# A nanobody against a Dyadobacter nucleotidyltransferase domain

The target was a nucleotidyltransferase domain-containing protein from Dyadobacter, possibly a single domain of it. The site spanned helical residues near its C-terminus, neighbouring strands and loops, and its N-terminus.

Target sequence: MSNRKIPESVARLTEDFITHVDKLHGERLDKVILYGSYARGEERIDSDVDYLVILNDDEIRTFKEISNLSPVTFELSIQYSVSVSAIPVSKSKFMQEWSPLYHNVRNEGIVI

Starting nanobody: EVQLVESGGGLVQAGGSLRLSCVASGITISSAILAWYRQPPGNERDWVATIEPGSTSYADSVKGRFTVSRDNAKNTLYLQMNSLEPEDTATYYCWDYDNDIWGQGTLVTVSS

The predicted pose of the binder on its target:
Amino acid sequence: MSNRKIPESVARLTEDFITHVDKLHGERLDKVILYGSYARGEERIDSDVDYLVILNDDEIRTFKEISNLSPVTFELSIQYSVSVSAIPVSKSKFMQEWSPLYHNVRNEGIVI
Amino acid sequence: EVQLVESGGGLVQAGGSLRLSCVASGITISSAILAWYRQPPGNERDWVATIEPGSTSYADSVKGRFTVSRDNAKNTLYLQMNSLEPEDTATYYCWDYDNDIWGQGTLVTVSS
């Protein structure tokens, strides 16, 4: 992961996001990682704010977990006038699987 | 400060064996989630094996040939590599999942 700090422009959004996700998942929540343009310091006015939500479950049903996150990302997108994206993943899948997404998160992500 | 230092890499002939070490400081290895990754020359870093309290897992390409273990008294993670193949040539890294700390890597070269 990166040693960068969370951009000030999304500091409050990020705090609200983690608070909502913590309530939603409880002990299932391992960590949240900010990635993408905001994590790289390359954001534009129309950039998404991208979060990866790592869950302690051995396996997850991705569509179900996206559906569970949708009210949170929708509410925060309206509140902060920015597109908020959240992708859920199990800890084991994040560690074990190669994908361009997980590779980029491991290199550029900021752990919340 | 958490630090990980790999060692034990070198040149070995195909069919040979090698044991890598990852010495940890600033964490208690017995309770840590640690993993080995490898980066073949000119390629992406690939997951090799993970050790957690009570659990180990391996990439399909190394199952039956590689064994991950730890020595709590030495605070050291090991990767025993048997039946080495040229495709195992890579820089091997250990990683602490929770602290997001990588070692510097140790180079393994397997000659035919």

Residues are numbered sequentially along each chain, not by an antibody scheme, and edits always refer to the binder. All structures were computed, and each outcome came from comparing predicted interfaces, not from measurement. The starting nanobody, which the model could not place reliably, served as the initial lead.

## CDR3 and CDR1

The first candidate, Y97E+D98W in CDR3, ranked lower than the start. It traded an aromatic residue for an acid and an acid for an aromatic, but neither design had a dependable pose to explain the difference.

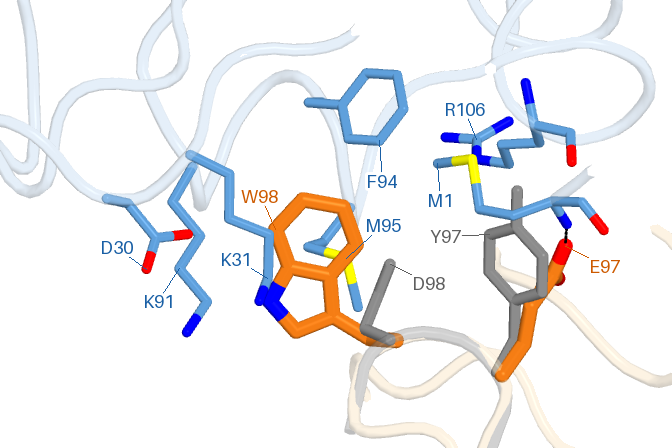
Y97E+D98W near target Asp30, Lys31 and Phe94, with the old binder laid onto the new pose, old side chains gray, new ones orange and target residues blue. Throughout, dashed lines are the polar contacts of just the one model drawn; the text follows the consensus of the predictions, so the two can differ.

I33T in CDR1 was predicted to improve binding. A credible pose emerged, with Thr33 hydrogen-bonded to target Lys91 and resting against it and Met95. Threonine keeps isoleucine's branching but adds a hydroxyl, which plausibly suited the neighbouring lysine. This became the current lead.

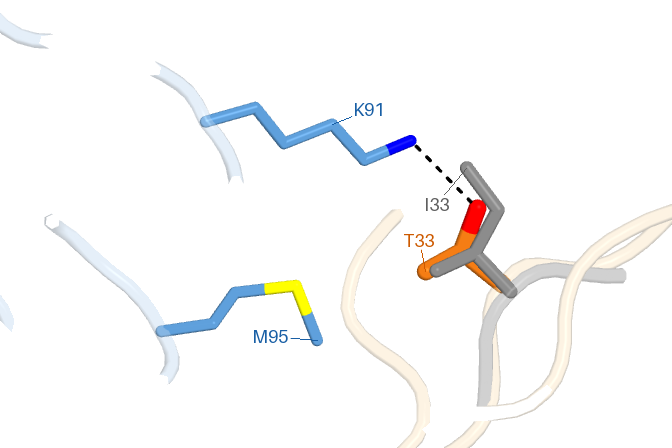
I33T beside target Lys91 and Met95.

Y97H in CDR3 ranked far lower. Tyr97 had hydrogen-bonded to target Asp30 and nestled among Asp30, Lys31, Lys91, Phe94 and Met95. With histidine the pose became uncertain, perhaps because the smaller ring could not both fill that space and reach the aspartate.

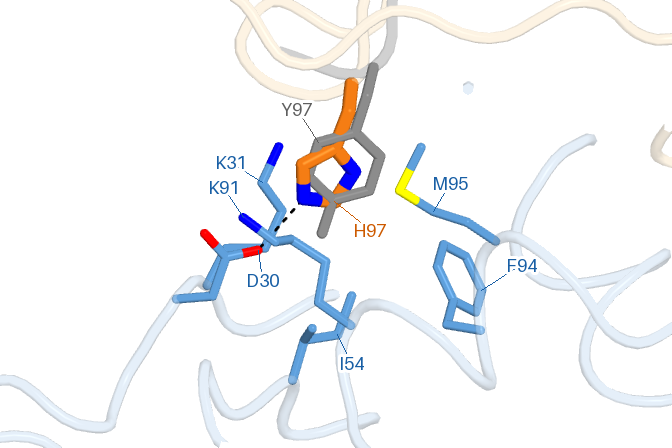
Y97H among target Asp30, Lys31, Phe94 and Met95.

## CDR2 and CDR3 around target Lys91

T50L+E52Q in CDR2 underperformed badly in silico. Thr50 had grazed target Met95, and Glu52 had formed a salt bridge with Lys91; the variant had no reliable placement. Losing the charge was a plausible cause, though the bulkier leucine could also have contributed.

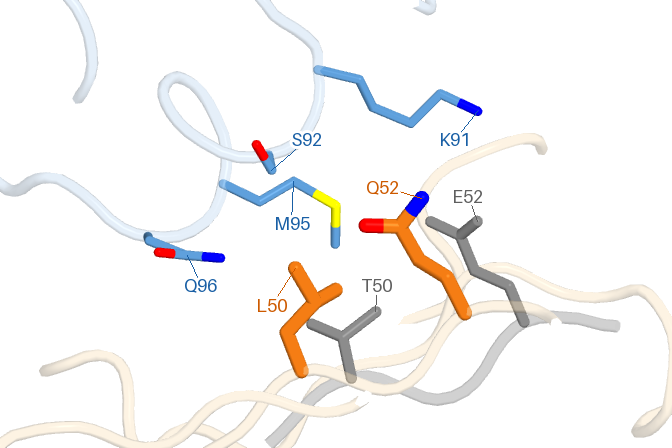
T50L+E52Q near target Lys91, Met95 and Gln96.

For Y97F in CDR3, the predicted effect was strongly negative. Removing only the hydroxyl left the pose in doubt, suggesting that Tyr97's hydrogen bond to target Asp30 mattered alongside the fit of its ring.

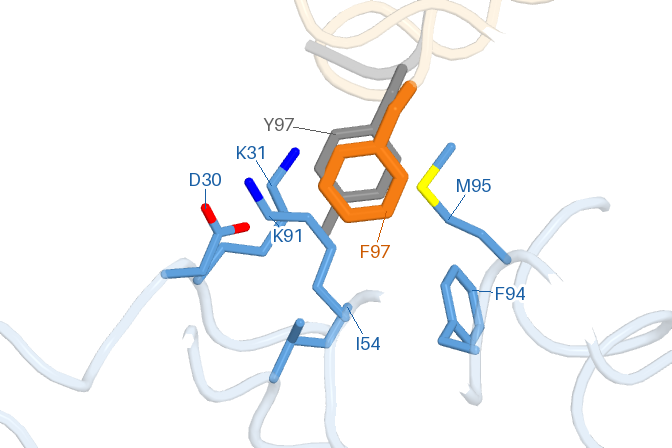
Y97F near target Asp30, Lys31 and Phe94.

S57Q+Y97R, spanning CDR2 and CDR3, also ranked far lower. Ser57 had only brushed target Gln96, whereas Tyr97 had been well enclosed, and the model lost confidence in the complex. Arginine might pair with target Asp30, but would bring positive charge near Lys31 and Lys91. Neither edit could be blamed alone.

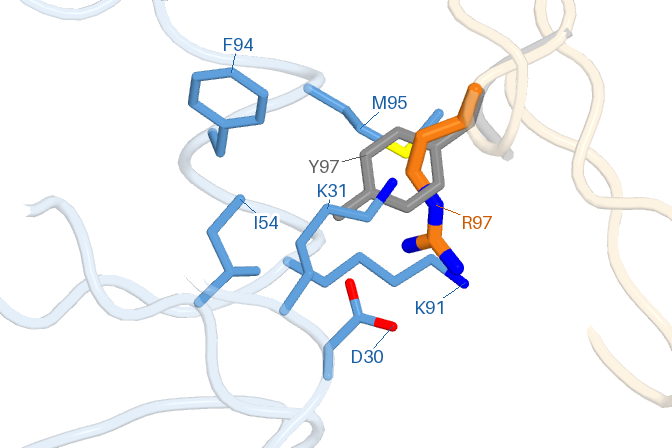
Y97R near target Asp30, Lys31 and Lys91, with the variant laid onto the earlier design's pose.

D98E in CDR3 was expected to hurt. Asp98 had made only glancing contact with target Lys31, yet lengthening it while keeping its charge left no convincing pose. The contacts did not explain why.

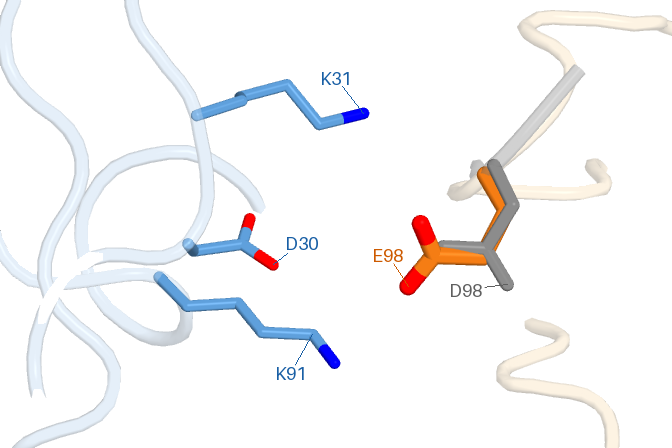
D98E near target Asp30, Lys31 and Lys91.

## CDR1 and CDR3 between target Met95 and Arg106

A35I+D100S, in CDR1 and CDR3, outperformed the current lead by a wide margin in silico. Ala35 had scarcely reached target Met95, while the larger, hydrophobic Ile35 sat against it. Asp100 had leaned on target Met1 and hydrogen-bonded to its backbone; Ser100 bonded to the backbone of Arg106 instead.

Elsewhere, binder Tyr37 met target Arg106, binder Trp95 met target Phe94, and Tyr97 reached target Ile54, while Thr33 lost its hydrogen bond and close packing. The nanobody seemed to have settled differently, and the credit could not be divided. Both edits were carried forward.

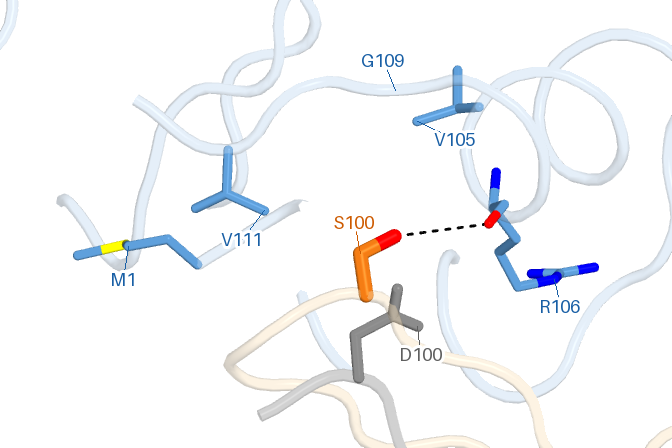
D100S near target Met1, Arg106 and Gly109.

S100V in CDR3 ranked far higher again. Serine's bond to the target Arg106 backbone gave way to valine lying against Arg106 and Gly109, with a backbone hydrogen bond to Arg4. Binder Asp98 also gained a salt bridge to target Lys31. A compact hydrophobic side chain apparently seated the loop better, and Val100 joined the current lead.

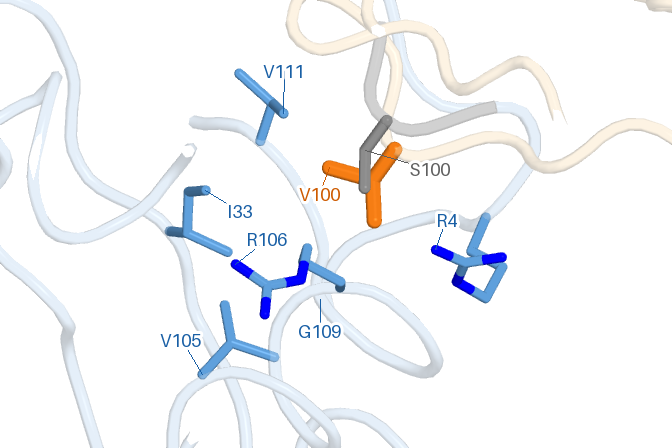
S100V among target Arg4, Arg106 and Gly109.

## The Lys91 and Lys31 edges

T33Y in CDR1 was predicted to impair binding. Tyrosine pressed against target Lys91 and Met95, which Thr33 now only skimmed. However, binder Thr50 lost its packing with Met95, and Glu52 lost its salt bridge to Lys91. The large ring probably displaced more useful contacts than it supplied.

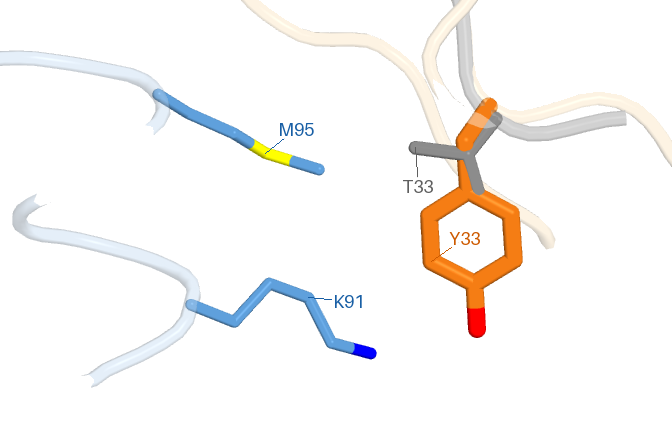
T33Y against target Lys91 and Met95.

E52L+D98P, in CDR2 and CDR3, had a strongly negative predicted effect. It removed the acids paired with target Lys91 and Lys31, and no trustworthy pose remained. Proline may also have distorted the loop, so the causes could not be separated.

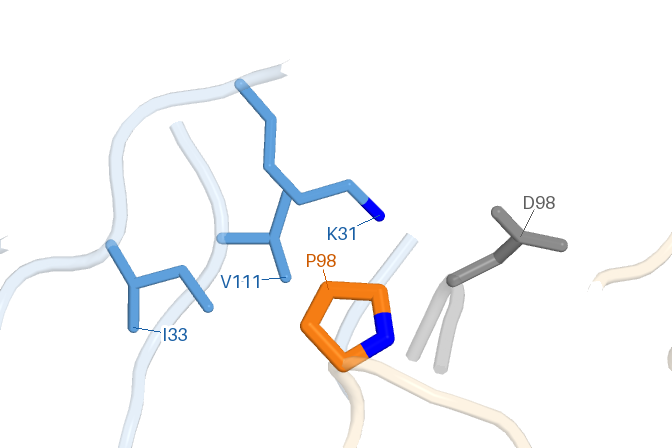
D98P near target Lys31 and Ile33, with the variant laid onto the earlier design's pose.

D98W alone underperformed in silico. In CDR3, tryptophan lay along target Lys31 where aspartate had formed a salt bridge, and that packing seemingly could not replace the charge pair. Since glutamate had also fared worse earlier, aspartate's short length probably mattered too.

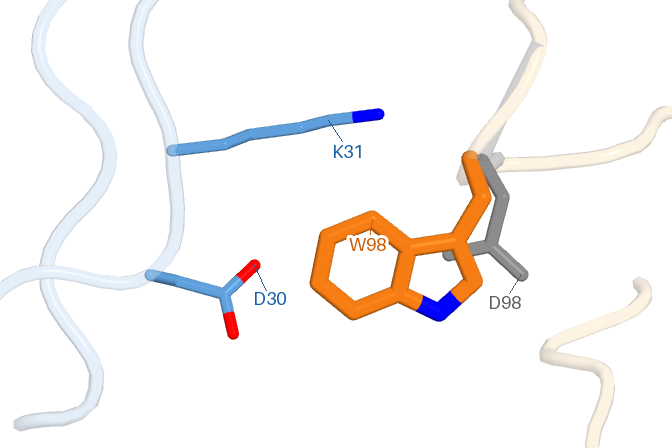
D98W beside target Asp30 and Lys31.

E52D+Y97F, in CDR2 and CDR3, ranked lower. The shorter Asp52 hardly reached target Lys91, losing the salt bridge. Phe97 kept tyrosine's packing, but both the hydrogen bond to target Asp30 and a backbone hydrogen bond to Lys31 disappeared. Either edit could have accounted for the decline.

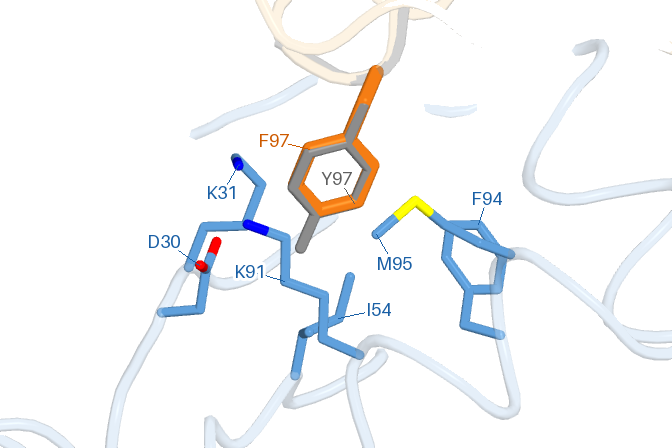
Y97F among target Asp30, Lys31, Ile54 and Phe94.

## The target's N-terminus and helical face

V100D, restoring the original CDR3 residue, was expected to hurt considerably. The pose shifted, and Asp100 returned to target Met1, giving up valine's contacts with Arg4, Arg106 and Gly109. Binder Tyr37 lost its packing with target Arg106, binder Trp95 lost its Phe94 contact and its bond to the Arg106 backbone, and Asp98 came close to the like-charged target Asp30. The spot that held valine seemed unable to accommodate an acid.

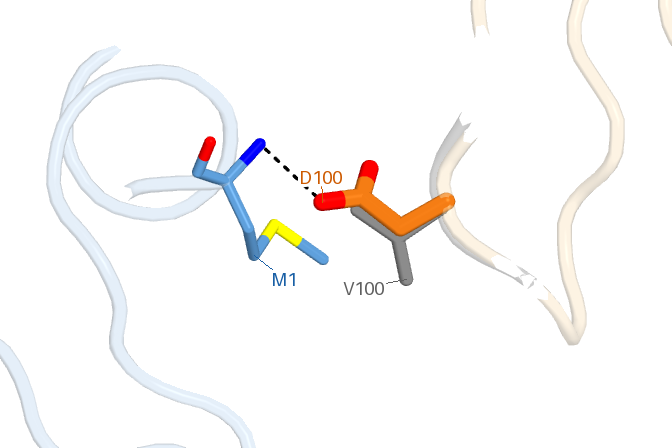
V100D near target Met1, with the old binder laid onto the new pose.

For T50V+N99L, in CDR2 and CDR3, the predicted effect was negative. Val50 still contacted target Met95, and Leu99 still contacted Met1. Binder Trp47 even gained a hydrogen bond to the target Gln96 backbone, and Val100 reached target Val111. The contacts did not explain the loss.

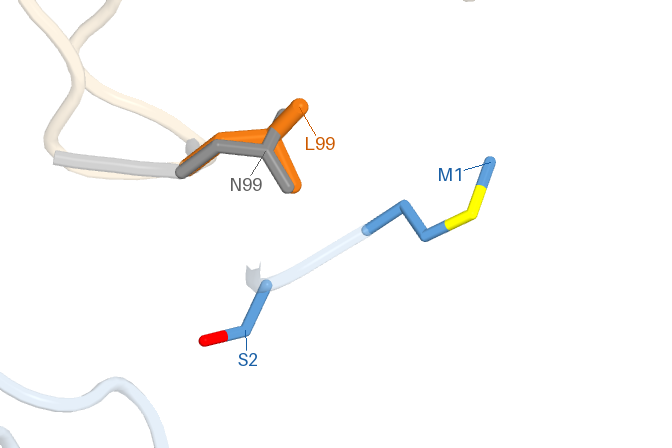
N99L beside target Met1 and Ser2.

T50P in CDR2 ranked far lower. Threonine had sat snugly against target Met95, whereas proline only grazed Met95 and Gln96. Proline restricts the backbone and lacks an amide hydrogen, so it may also have disturbed the binder's own strand.

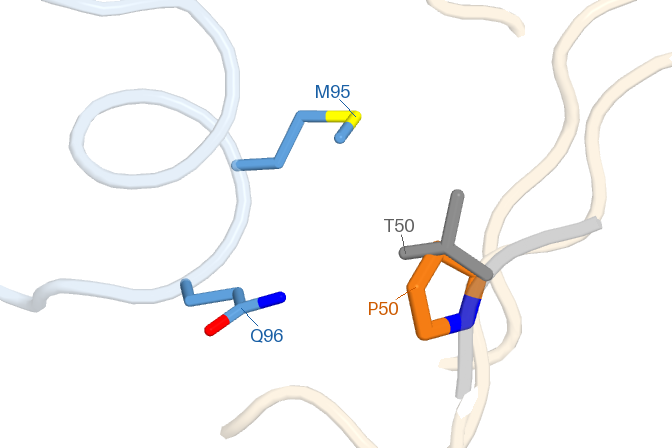
T50P near target Met95 and Gln96.

W95Q in CDR3 was predicted to impair binding severely. Tryptophan had lain against target Phe94 and Arg106 and hydrogen-bonded to the Arg106 backbone; glutamine held no consistent contact. Binder Tyr97 also lost target Ile54, and Val100 lost Gly109, suggesting that the broad indole ring braced the whole loop.

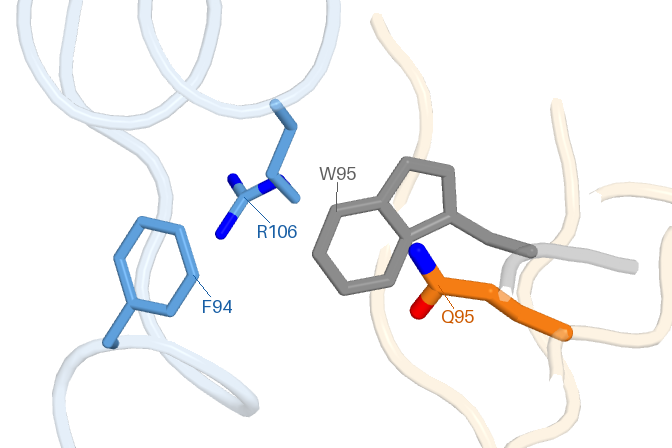
W95Q near target Phe94 and Arg106.

I35Y+N99R, in CDR1 and CDR3, underperformed heavily in silico. Ile35 had rested on target Met95 and Asn99 on Met1, but the variant could not be placed with confidence. Crowding by tyrosine or arginine's added charge were both possible causes.

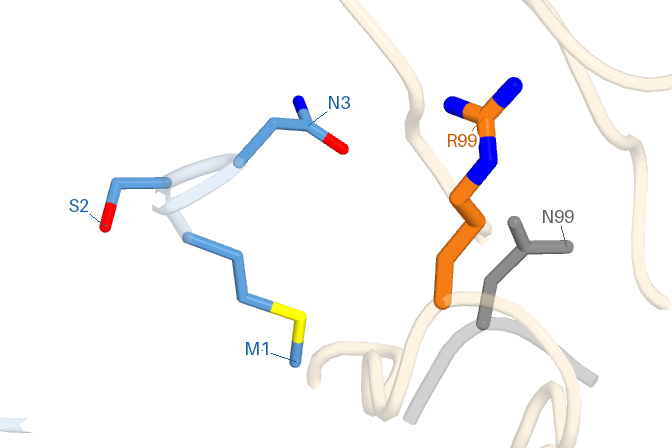
N99R near target Met1, Ser2 and Asn3.

## The whole interface

The best design came from the S100V candidate and carried I33T+A35I+D100V relative to the start. It ranked far higher than the starting nanobody and had a confidently predicted interface.

Final nanobody: EVQLVESGGGLVQAGGSLRLSCVASGITISSATLIWYRQPPGNERDWVATIEPGSTSYADSVKGRFTVSRDNAKNTLYLQMNSLEPEDTATYYCWDYDNVIWGQGTLVTVSS

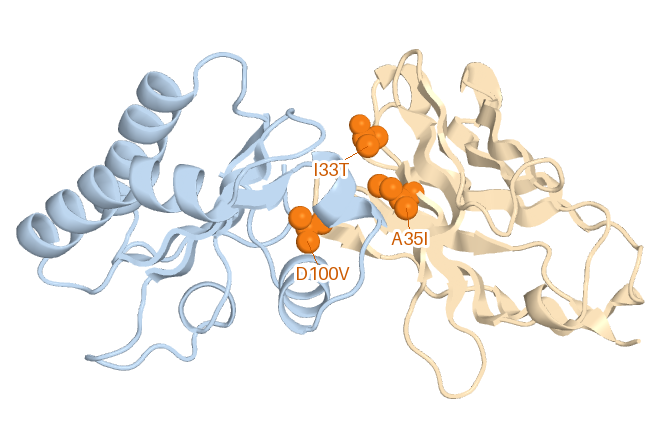
The final complex, with the target pale blue, the binder pale orange and side chains that differ from the start as orange spheres.

The predictions favored an interface built on CDR3. Binder position 95 called for tryptophan against target Phe94 and Arg106, and position 97 for tyrosine, with both its ring and its hydroxyl, beside target Asp30. Position 100 did best with a small hydrophobic valine against target Arg106 and Gly109.

Around that core, they favored acids of the right length: Glu52 for target Lys91 and Asp98 for target Lys31. Near target Met95, modest side chains fared best, namely Thr33, Thr50 and Ile35, although Ile35 was never tested alone. Framework residues Tyr37, Glu44, Trp47 and Trp102 also touched the target but were not varied.

The predictions argued against an acid at binder position 100, a bulky ring at 33 or 98, proline at 50, and the tested replacements for Trp95 and Tyr97. Extra packing was not favored when it came at the cost of a salt bridge.